# Reviewing an antibody Fv against the REDY-like protein HapK

The starting design is an antibody Fv that sits on a largely helical face of HapK, a REDY-like protein from Gammaproteobacteria. Its light chain supplies most of the hydrophobic packing, and its heavy chain makes the polar contacts alongside.

Target sequence: MDSVIVLFNLKEGADPAEYQAWARSRDLVEVNRLPSVENFRVLRCVGLLGGTDAPPYQYAEVIDLNSMEKFGEDIQSDTVGQLAAEFGQFADSPIFIHCQDL

Starting design: VH: QVQLQQSGPRLVRPSQTLSLTCAISGDSISSRKYAWSWIRQSPSRGLEWLGRTGYLTGWRNDYAVSVKSRITVNPDTSRNQFTLQLNSVTPEDTALYYCARASYKSHALDIWGQGTLVTVSS VL: QSALTQPASVSGSPGQSITISCTGTSSGDLIFQKVSWYQQHPDKAPKVLLYETSKRPSGVSSRFSGSKSGNTASLTISGLQAEDQADYHCSSSFLMWGPVFGGGTKLTVL

Predicted complex (target, then binder):
Amino acid sequence: MDSVIVLFNLKEGADPAEYQAWARSRDLVEVNRLPSVENFRVLRCVGLLGGTDAPPYQYAEVIDLNSMEKFGEDIQSDTVGQLAAEFGQFADSPIFIHCQDL
Amino acid sequence: QVQLQQSGPRLVRPSQTLSLTCAISGDSISSRKYAWSWIRQSPSRGLEWLGRTGYLTGWRNDYAVSVKSRITVNPDTSRNQFTLQLNSVTPEDTALYYCARASYKSHALDIWGQGTLVTVSS
Amino acid sequence: QSALTQPASVSGSPGQSITISCTGTSSGDLIFQKVSWYQQHPDKAPKVLLYETSKRPSGVSSRFSGSKSGNTASLTISGLQAEDQADYHCSSSFLMWGPVFGGGTKLTVL
Repeated sequence: MDSVIVLFNLKEGADPAEYQAWARSRDLVEVNRLPSVENFRVLRCVGLLGGTDAPPYQYAEVIDLNSMEKFGEDIQSDTVGQLAAEFGQFADSPIFIHCQDL
Repeated sequence: QVQLQQSGPRLVRPSQTLSLTCAISGDSISSRKYAWSWIRQSPSRGLEWLGRTGYLTGWRNDYAVSVKSRITVNPDTSRNQFTLQLNSVTPEDTALYYCARASYKSHALDIWGQGTLVTVSS
Repeated sequence: QSALTQPASVSGSPGQSITISCTGTSSGDLIFQKVSWYQQHPDKAPKVLLYETSKRPSGVSSRFSGSKSGNTASLTISGLQAEDQADYHCSSSFLMWGPVFGGGTKLTVL
């Protein structure tokens, strides 16, 4: 199974409450509706296990895919394009990582 | 016809800040159709996207992870131009620097500046 | 090295067709991404030849065509001409985040 991991911090000055409300009402709803998406989670990083330092990223996303090729098609849509633009107003240089199950 | 005209110093000493300007004619930096990018080219790394600024629902800046800690791209709406600042340069930042317009829809870099060769040396 | 792999060089004779490949360095990358191709003559800025895998901007010859299959995109130049001698770069981007480029391909004609 293929997955996409997204790691990011919010842009300086972004309101975490506003981002989280957007994520619940838009991101989580729309991405989980994509035919190519098996499951989508948005995670708030709470802290390091075994330490007191802040985690290196404030948020992580896990996008589990049932088809990489279909996901490539699904993200071409105007709906996903708009969603990505909205996400880009909150996220500071997000990192997108393509992963595969061992 | 849209044109991008670059300016800035061509020699920068190590540890200093590299600063370049890209002036836009024939289009607006506030266009909701395009973002404004910096790319560099060197023999060892080829073409490398550095970052962009653009306006959609507000101003948005995005930077390559490799330079994120050192880079700033600023729009200047009053002069219809945008700048690159790259802090703490080393000789490895020696490259030919381009500004370019990127389409939000196609992702294509469809208009490029003329290029500025910046040398970082003592 | 580069996030996208291209052959370092290709060559062909006038009138022939040639193909330049562009492959993601990890499985599946190009499946997600919009692929563009740029032509760069010596001492000139790159110029977009193709965008969204196969679309040509106004003014680009129909001799240039593109395709993508799985993790590999291809640029095909038919009816090769002397002025096609240049460097060719592929690029890909994910939802406008960070285009990455191939290492480039030097095309020699004849």

Numbering runs sequentially along each chain, not by an antibody scheme. In CDR-L3, light Phe94, Leu95 and Trp97 cover a patch that includes target Ile75, Ala84, Phe87 and Phe96, while CDR-L1 rests around target Met68. CDR-H2 meets target Lys11, Ala85 and Gln89, and heavy Lys68 in the framework forms a salt bridge with target Asp92.

All structures and changes in binding here are computed, not measured. Each design is built on the best one so far, called the baseline, and compared with it.

## 1. Light W97Q

Light Trp97 lies across target Ala84, Phe87, Gly88, Pro94 and Phe96. The sequence containing W97Q is predicted to bind more tightly, and it becomes the baseline.

Glutamine only grazes target Pro94 and Phe96, but the pose shifts. Light Met96 now covers much of the tryptophan's patch, heavy Tyr104 and Lys105 reach target Ala85 and Asp78, and light Ile31 gains a backbone hydrogen bond to target Gln76. Some contacts go, including heavy Tyr63's bond to target Ser93. Removing the bulky ring probably lets the loops seat better.

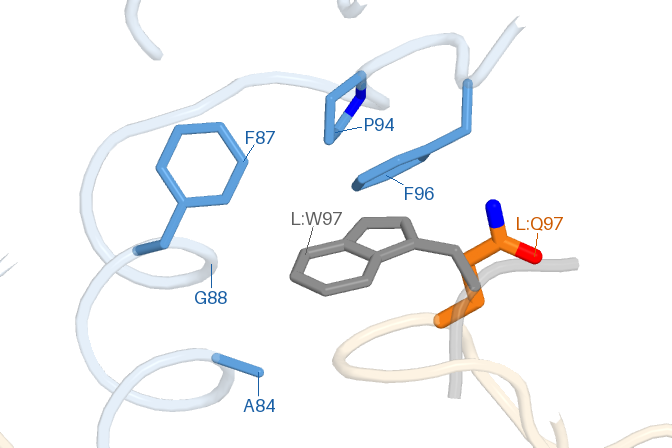
Light W97Q is shown with the old side chain gray, the new one orange, and target Ala84, Phe87, Gly88, Pro94 and Phe96 blue. Throughout, dashed lines are the polar contacts of just the one model drawn; some don't hold up in repeat predictions, and the text doesn't count them.

## 2. Heavy Y55D + Y104D

Heavy Tyr55 in CDR-H2 has no lasting target contact, while heavy Tyr104 in CDR-H3 leans on target Ala85. Think of Y55D + Y104D as a predicted downgrade to binding.

Neither aspartate engages the target, and the pose moves, taking heavy Leu56 off target Ala85 and Gln89. Trading aromatic rings for unpaired charges may unsettle this side, though the mutations cannot be separated.

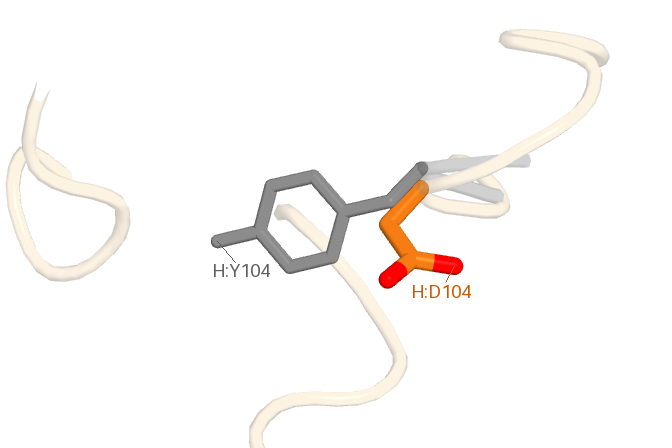
Heavy Y104D is shown with the old binder laid onto the new pose and no target residue near enough to draw.

## 3. Heavy Y55N + light I31L

Heavy Tyr55 is out of steady contact, and light Ile31 in CDR-L1 makes a backbone hydrogen bond to target Gln76. Relative to the baseline, Y55N + I31L gives a roughly equivalent predicted binder, so neither mutation is kept.

Leucine preserves the bond and adds packing against target Glu69. A backbone bond need not depend on the side chain, which may explain the tolerance.

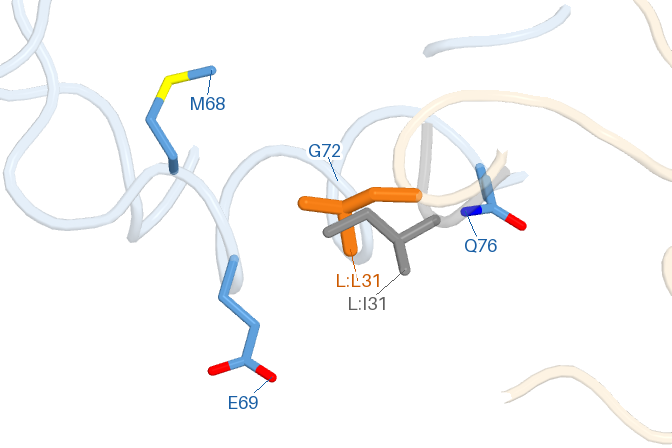
Light I31L appears beside target Met68, Glu69, Gly72 and Gln76.

## 4. Heavy R60L + N61W

In CDR-H2, heavy Arg60 touches target Lys11 and Gln89 and hydrogen-bonds to the latter's backbone. Heavy Asn61 has a backbone bond to target Lys11. Set against the baseline, the variant's computed binding is judged about equivalent, and the baseline stays.

Leucine still touches target Gln89, and tryptophan retains the backbone bond. New hydrogen bonds from heavy Thr57 and Gly58 to target Gln89 may offset losing the arginine.

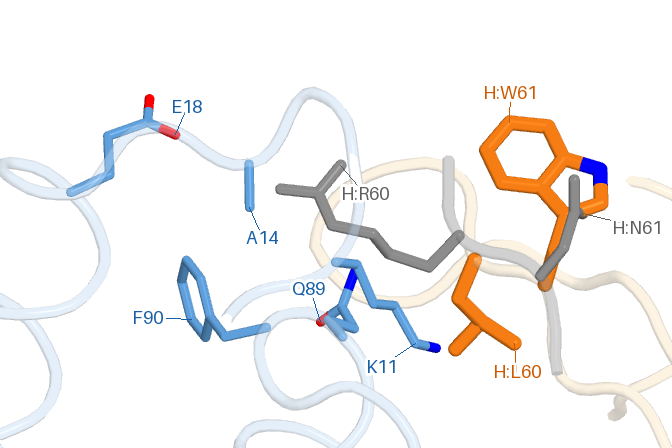
Heavy R60L + N61W appears with target Lys11, Glu18, Gln89 and Phe90.

## 5. Heavy Y104H + light L95V

Heavy Tyr104 contacts target Ala85, and light Leu95 nestles among target Ile75, Ala84 and Phe96. For this variant, we'd expect binding to be far weaker than the baseline's.

No reliable pose emerges, so its contacts are unknown. Valine may be too short to span the hydrophobic patch, but the histidine could also contribute.

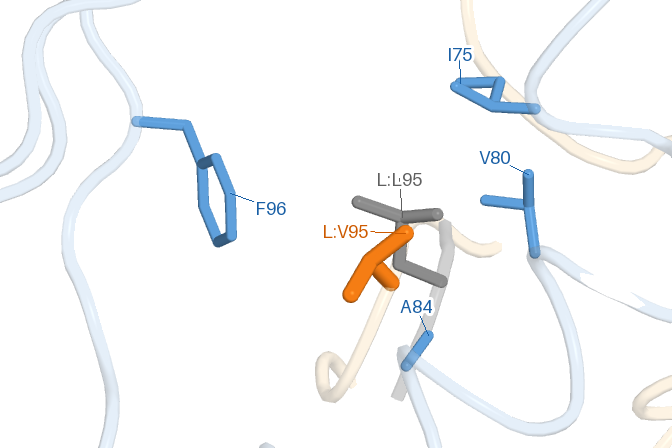
Light L95V is drawn with target Ile75, Val80, Ala84 and Phe96.

## 6. Heavy T57S + light L95I

Heavy Thr57 in CDR-H2 just brushes target Gln89, whereas light Leu95 sits against target Ile75, Ala84 and Phe96. T57S + L95I is a large predicted loss for binding.

The Fv cannot be placed with confidence. Isoleucine keeps leucine's size but branches nearer the backbone, so shape may matter here, although the serine's effect is not isolated.

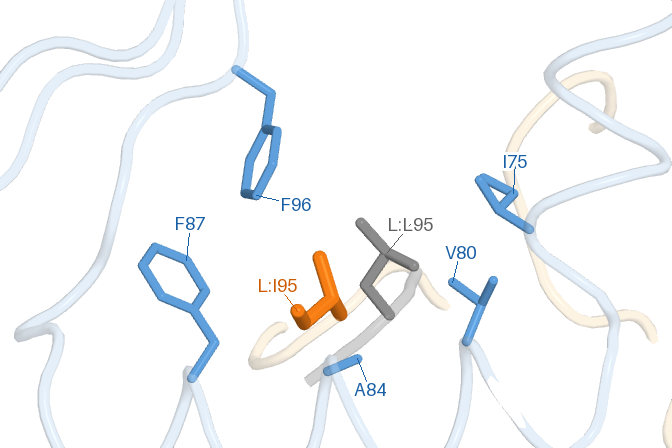
Light L95I is drawn with target Ile75, Val80, Ala84, Phe87 and Phe96.

## 7. Light M96I

Light Met96 in CDR-L3 lies along target Ala84, Phe87, Gly88 and Phe96. The sequence containing M96I is predicted to bind more loosely.

Isoleucine keeps the helix contacts but exchanges target Phe96 for Pro94. Methionine's long, flexible chain probably reaches the strand's aromatic ring in a way the branched residue cannot.

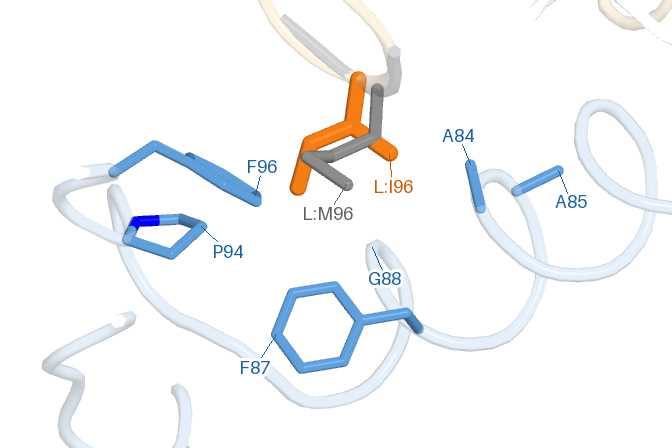
Light M96I appears among target Ala84, Phe87, Gly88, Pro94 and Phe96.

## 8. Light I31Y + L95Y

Light Ile31 has its backbone bond to target Gln76, and light Leu95 contacts target Ile75, Ala84 and Phe96. Think of this pair as a major downgrade to modelled binding.

The resulting pose is uncertain. A large ring with a polar hydroxyl plausibly fits poorly in the leucine's nonpolar seat, but either tyrosine could be responsible.

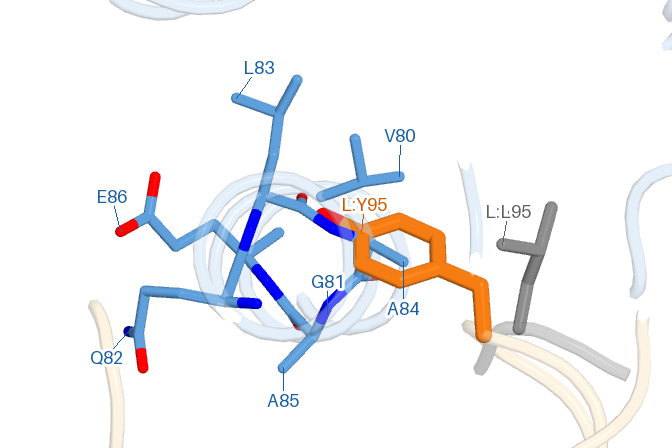
Light L95Y is laid onto the earlier design's pose, beside target residues Val80 through Glu86.

## 9. Light L95F

Only light Leu95 changes, at its place between target Ile75, Ala84 and Phe96. Relative to the baseline, L95F is predicted to make the Fv a much poorer binder.

There is no dependable pose to inspect, but this time the loss belongs to one position. Hydrophobicity alone seems insufficient: together with designs 5, 6 and 8, this suggests a site fitted to leucine's size and branching.

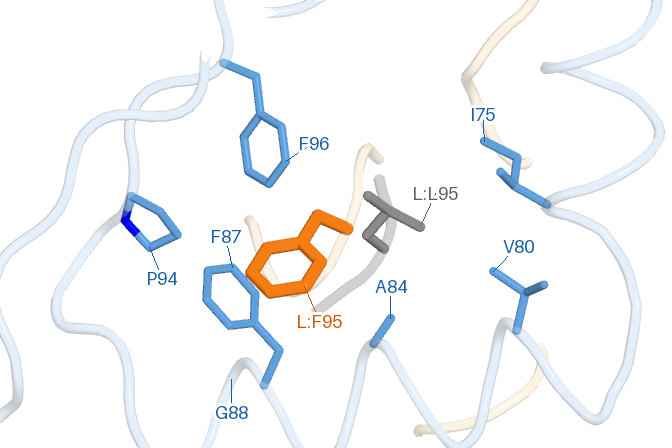
Light L95F is shown with target Ile75, Val80, Ala84, Phe87 and Phe96.

## 10. Heavy L56I + light M96F

Heavy Leu56 in CDR-H2 rests on target Ala85, Glu86 and Gln89, and light Met96 on target Ala84, Phe87, Gly88 and Phe96. Compared with the baseline, this variant's computed binding is judged worse.

Heavy Ile56 misses target Glu86, and heavy Arg60 leaves target Lys11. The new light-chain phenylalanine touches target Pro94 instead of target Phe96, echoing design 7. Either mutation's altered packing could account for the decline.

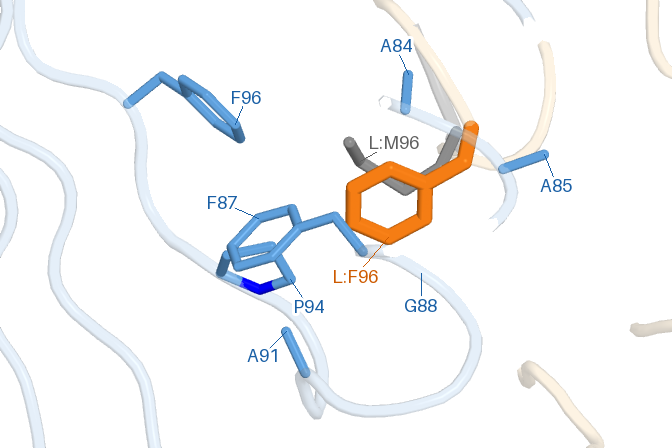
Light M96F is shown with target Ala84, Phe87, Gly88, Pro94 and Phe96.

## 11. Light I31L + F94Y

Light Ile31 bonds through its backbone to target Gln76, and light Phe94 in CDR-L3 meets target Phe96. We'd expect this variant to bind far more weakly than the baseline.

Its placement is too uncertain to assign contacts. Because I31L is tolerated in design 3, suspicion leans toward F94Y, whose hydroxyl may be costly to bury, though it is not tested alone.

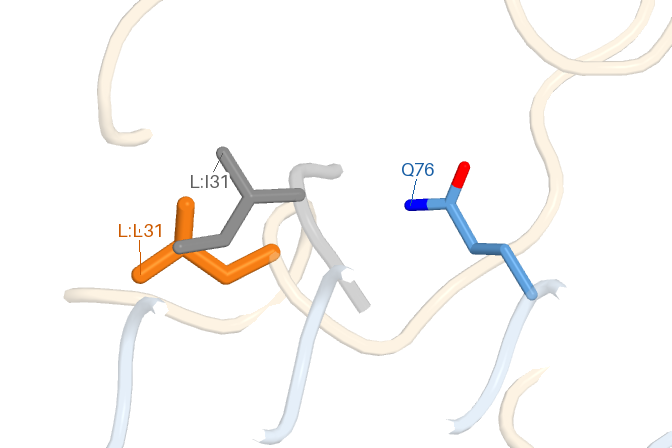
Light I31L is drawn next to target Gln76.

## 12. Heavy G54Q + light M96L

Heavy Gly54 in CDR-H2 skims target Gln89, while light Met96 spans target Ala84, Phe87, Gly88 and Phe96. G54Q + M96L is a large loss for predicted binding.

No trustworthy pose results. Glutamine might crowd a loop that relies on glycine, leucine might lack methionine's reach, or both.

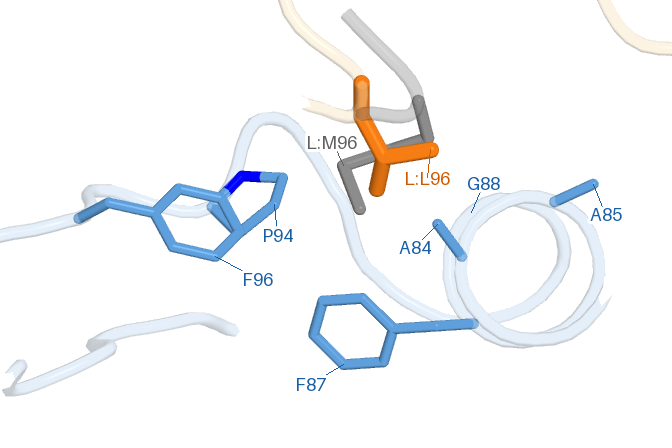
Light M96L appears with target Ala84, Phe87, Gly88, Pro94 and Phe96.

## 13. Heavy G58K + R60S

Heavy Gly58 in CDR-H2 hardly reaches target Gln89, and heavy Arg60 contacts target Lys11 and Gln89. The sequence containing G58K + R60S is predicted to bind far more tightly, and both mutations join light W97Q in the baseline.

Heavy Lys58 forms a salt bridge with target Glu18, lies against target Gln89 and Phe90, and makes a backbone hydrogen bond to that glutamine, as heavy Thr57 now does too. Heavy Ser60 still touches target Gln89, while heavy Tyr104 leaves target Ala85. Lysine's long stem and charged tip appear well matched to this site, and the smaller serine may make room, so credit belongs to the pair.

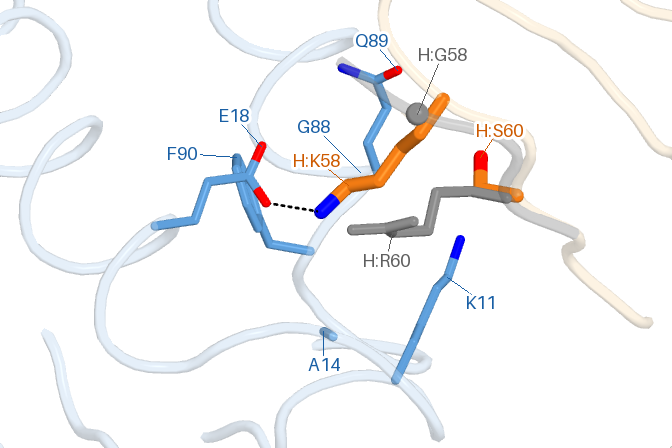
Heavy G58K + R60S appears with target Lys11, Glu18, Gln89 and Phe90.

## 14. Heavy L56Q + light F94H

Heavy Leu56 touches target Ala85 and Gln89, with a backbone bond to the latter. Light Phe94 now contacts target Ile75 and Phe96. Think of L56Q + F94H as a steep downgrade to predicted binding.

The complex has no well-defined pose. Both mutations put polar groups where nonpolar side chains pack, which probably weakens one or both sites.

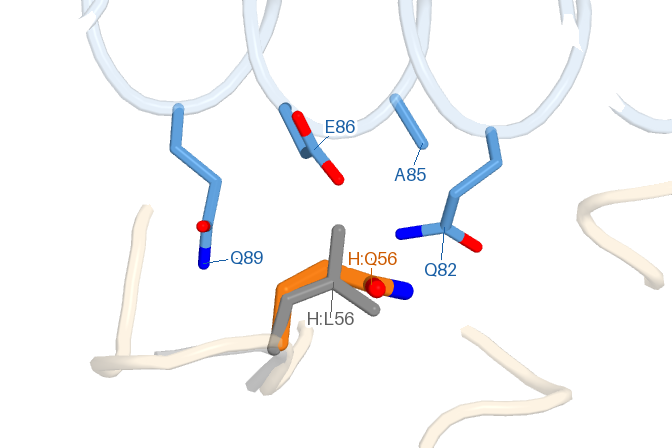
Heavy L56Q is shown beside target Gln82, Ala85, Glu86 and Gln89.

## 15. Heavy K33D + A35T

Heavy Lys33 and Ala35 lie in CDR-H1, neither in sustained contact with the target. Relative to the baseline, K33D + A35T makes the Fv a better predicted binder, and both are carried forward.

The new residues also stay off the target, so their own contacts do not explain the gain. Heavy Leu56 regains target Glu86 and heavy Tyr104 regains target Ala85, suggesting an indirect effect on neighboring loops.

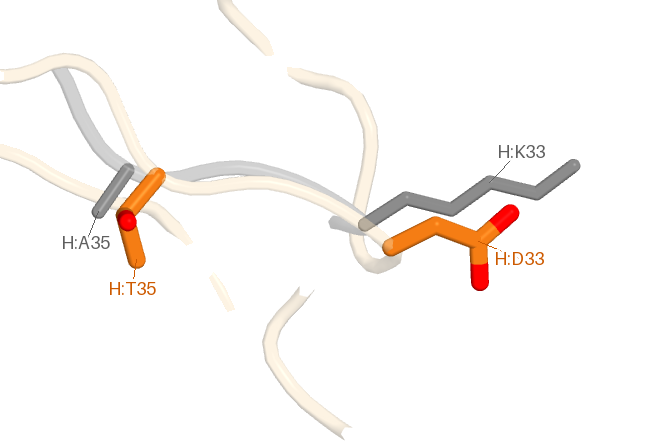
Heavy K33D + A35T is shown with no target residue close enough to draw.

## 16. Light K34T + E52K

Light Lys34 in CDR-L1 lies against target Gln76, and light Glu52 in CDR-L2 sits near the similarly charged target Asp78. Weighed against the baseline, the variant's modelled binding is judged worse.

Light Lys52 does form a salt bridge with target Asp78, and heavy Ser60 gains a hydrogen bond to target Gln89. However, light Thr34 scarcely reaches target Gln76, and light Phe94 loses target Ile75. The lost packing may outweigh the improved charge pairing.

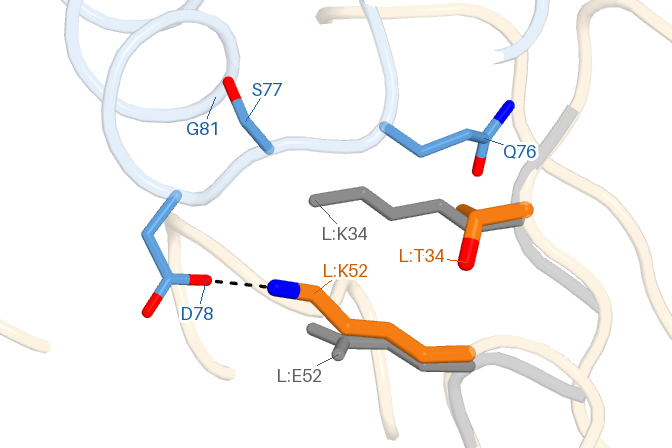
Light K34T + E52K is drawn with target Gln76, Ser77, Asp78 and Gly81.

## 17. Heavy S103T + light M96A

Heavy Ser103 in CDR-H3 makes no persistent contact, while light Met96 covers target Ala84, Phe87, Gly88 and Phe96. For this variant, we'd expect weaker binding than the baseline's.

Threonine remains off the target, and alanine retains only target Ala84. The vacated hydrophobic space is the likeliest cause, although an indirect effect of S103T cannot be excluded.

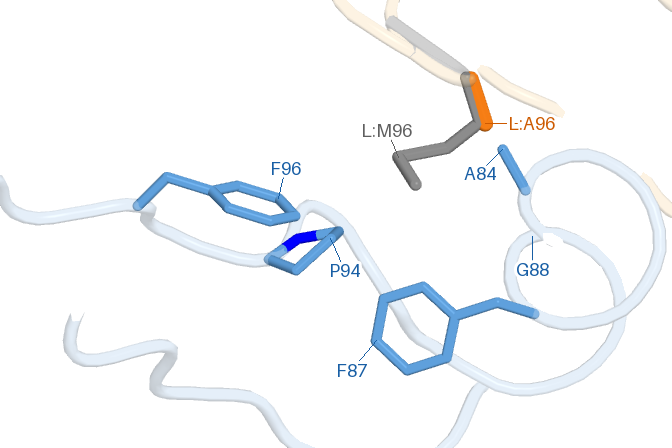
Light M96A appears with target Ala84, Phe87, Gly88, Pro94 and Phe96.

## 18. Heavy Y104L + light I31T

Heavy Tyr104 rests on target Ala85, and light Ile31 now only grazes target Met68, Glu69, Gly72 and Gln76. Y104L + I31T is predicted to be roughly binding-neutral, leaving the baseline unchanged.

Leucine keeps the contact with target Ala85, while threonine disengages. Light Phe32 and Lys34 lose packing, but light Leu30 meets target Met68 and Phe71, and light Gln33 bonds to the backbone of target Gly72. These exchanges may cancel out.

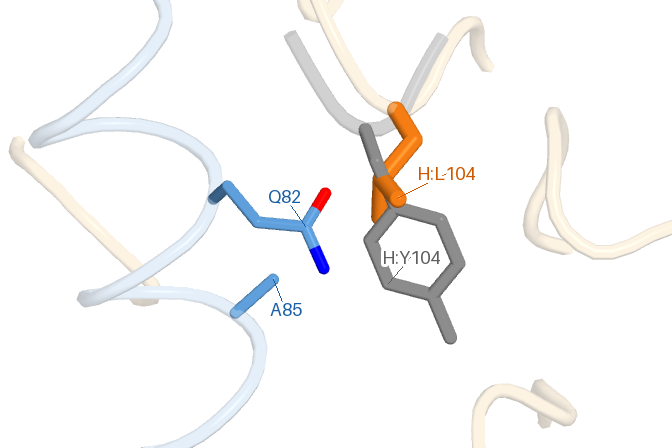
Heavy Y104L is shown beside target Gln82 and Ala85.

## The best design

Design 15 is the best overall, carrying light W97Q and heavy K33D + A35T + G58K + R60S. It is predicted to bind far better than the starting design, with a confidently modelled interface.

Final design: VH: QVQLQQSGPRLVRPSQTLSLTCAISGDSISSRDYTWSWIRQSPSRGLEWLGRTGYLTKWSNDYAVSVKSRITVNPDTSRNQFTLQLNSVTPEDTALYYCARASYKSHALDIWGQGTLVTVSS VL: QSALTQPASVSGSPGQSITISCTGTSSGDLIFQKVSWYQQHPDKAPKVLLYETSKRPSGVSSRFSGSKSGNTASLTISGLQAEDQADYHCSSSFLMQGPVFGGGTKLTVL

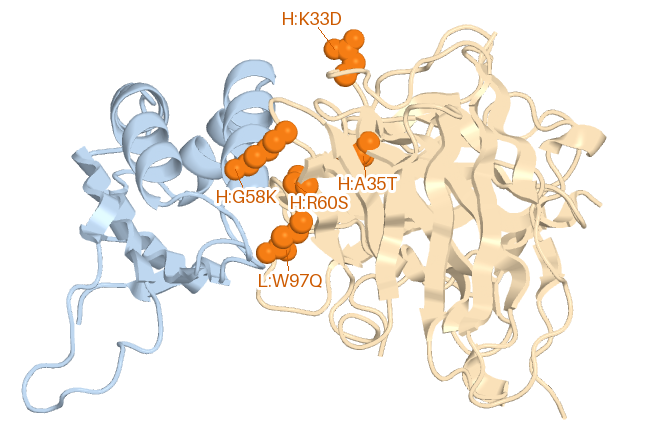
The whole final complex is shown with the target pale blue, the binder pale orange, and side chains that differ from the start as orange spheres.

## What HapK wants from a binder

The predictions favor a closely fitted hydrophobic CDR-L3 over target Ile75, Ala84, Phe87, Gly88 and Phe96. That means a nonpolar ring at light Phe94, leucine's shape at light Leu95 and flexible reach at light Met96, with glutamine preferred to bulky tryptophan at light position 97. Every design altering light positions 94 to 96 fares worse, though only L95F and M96I are tested alone.

On the heavy side, they favor nonpolar heavy Leu56 against target Ala85, CDR-H2 backbone bonds to target Gln89, and heavy Lys58 reaching target Glu18, accompanied by a small heavy Ser60. Heavy Asp62 and Lys68 add framework salt bridges to target Lys11 and Asp92, and heavy Asp33 with Thr35 seems to help indirectly.

Light position 31 and heavy positions 55, 61 and 104 tolerate some substitutions. The predictions argue against paired aspartates at heavy 55 and 104, against giving up packing for a salt bridge to target Asp78, and above all against reshaping or adding polarity to light positions 94 to 96.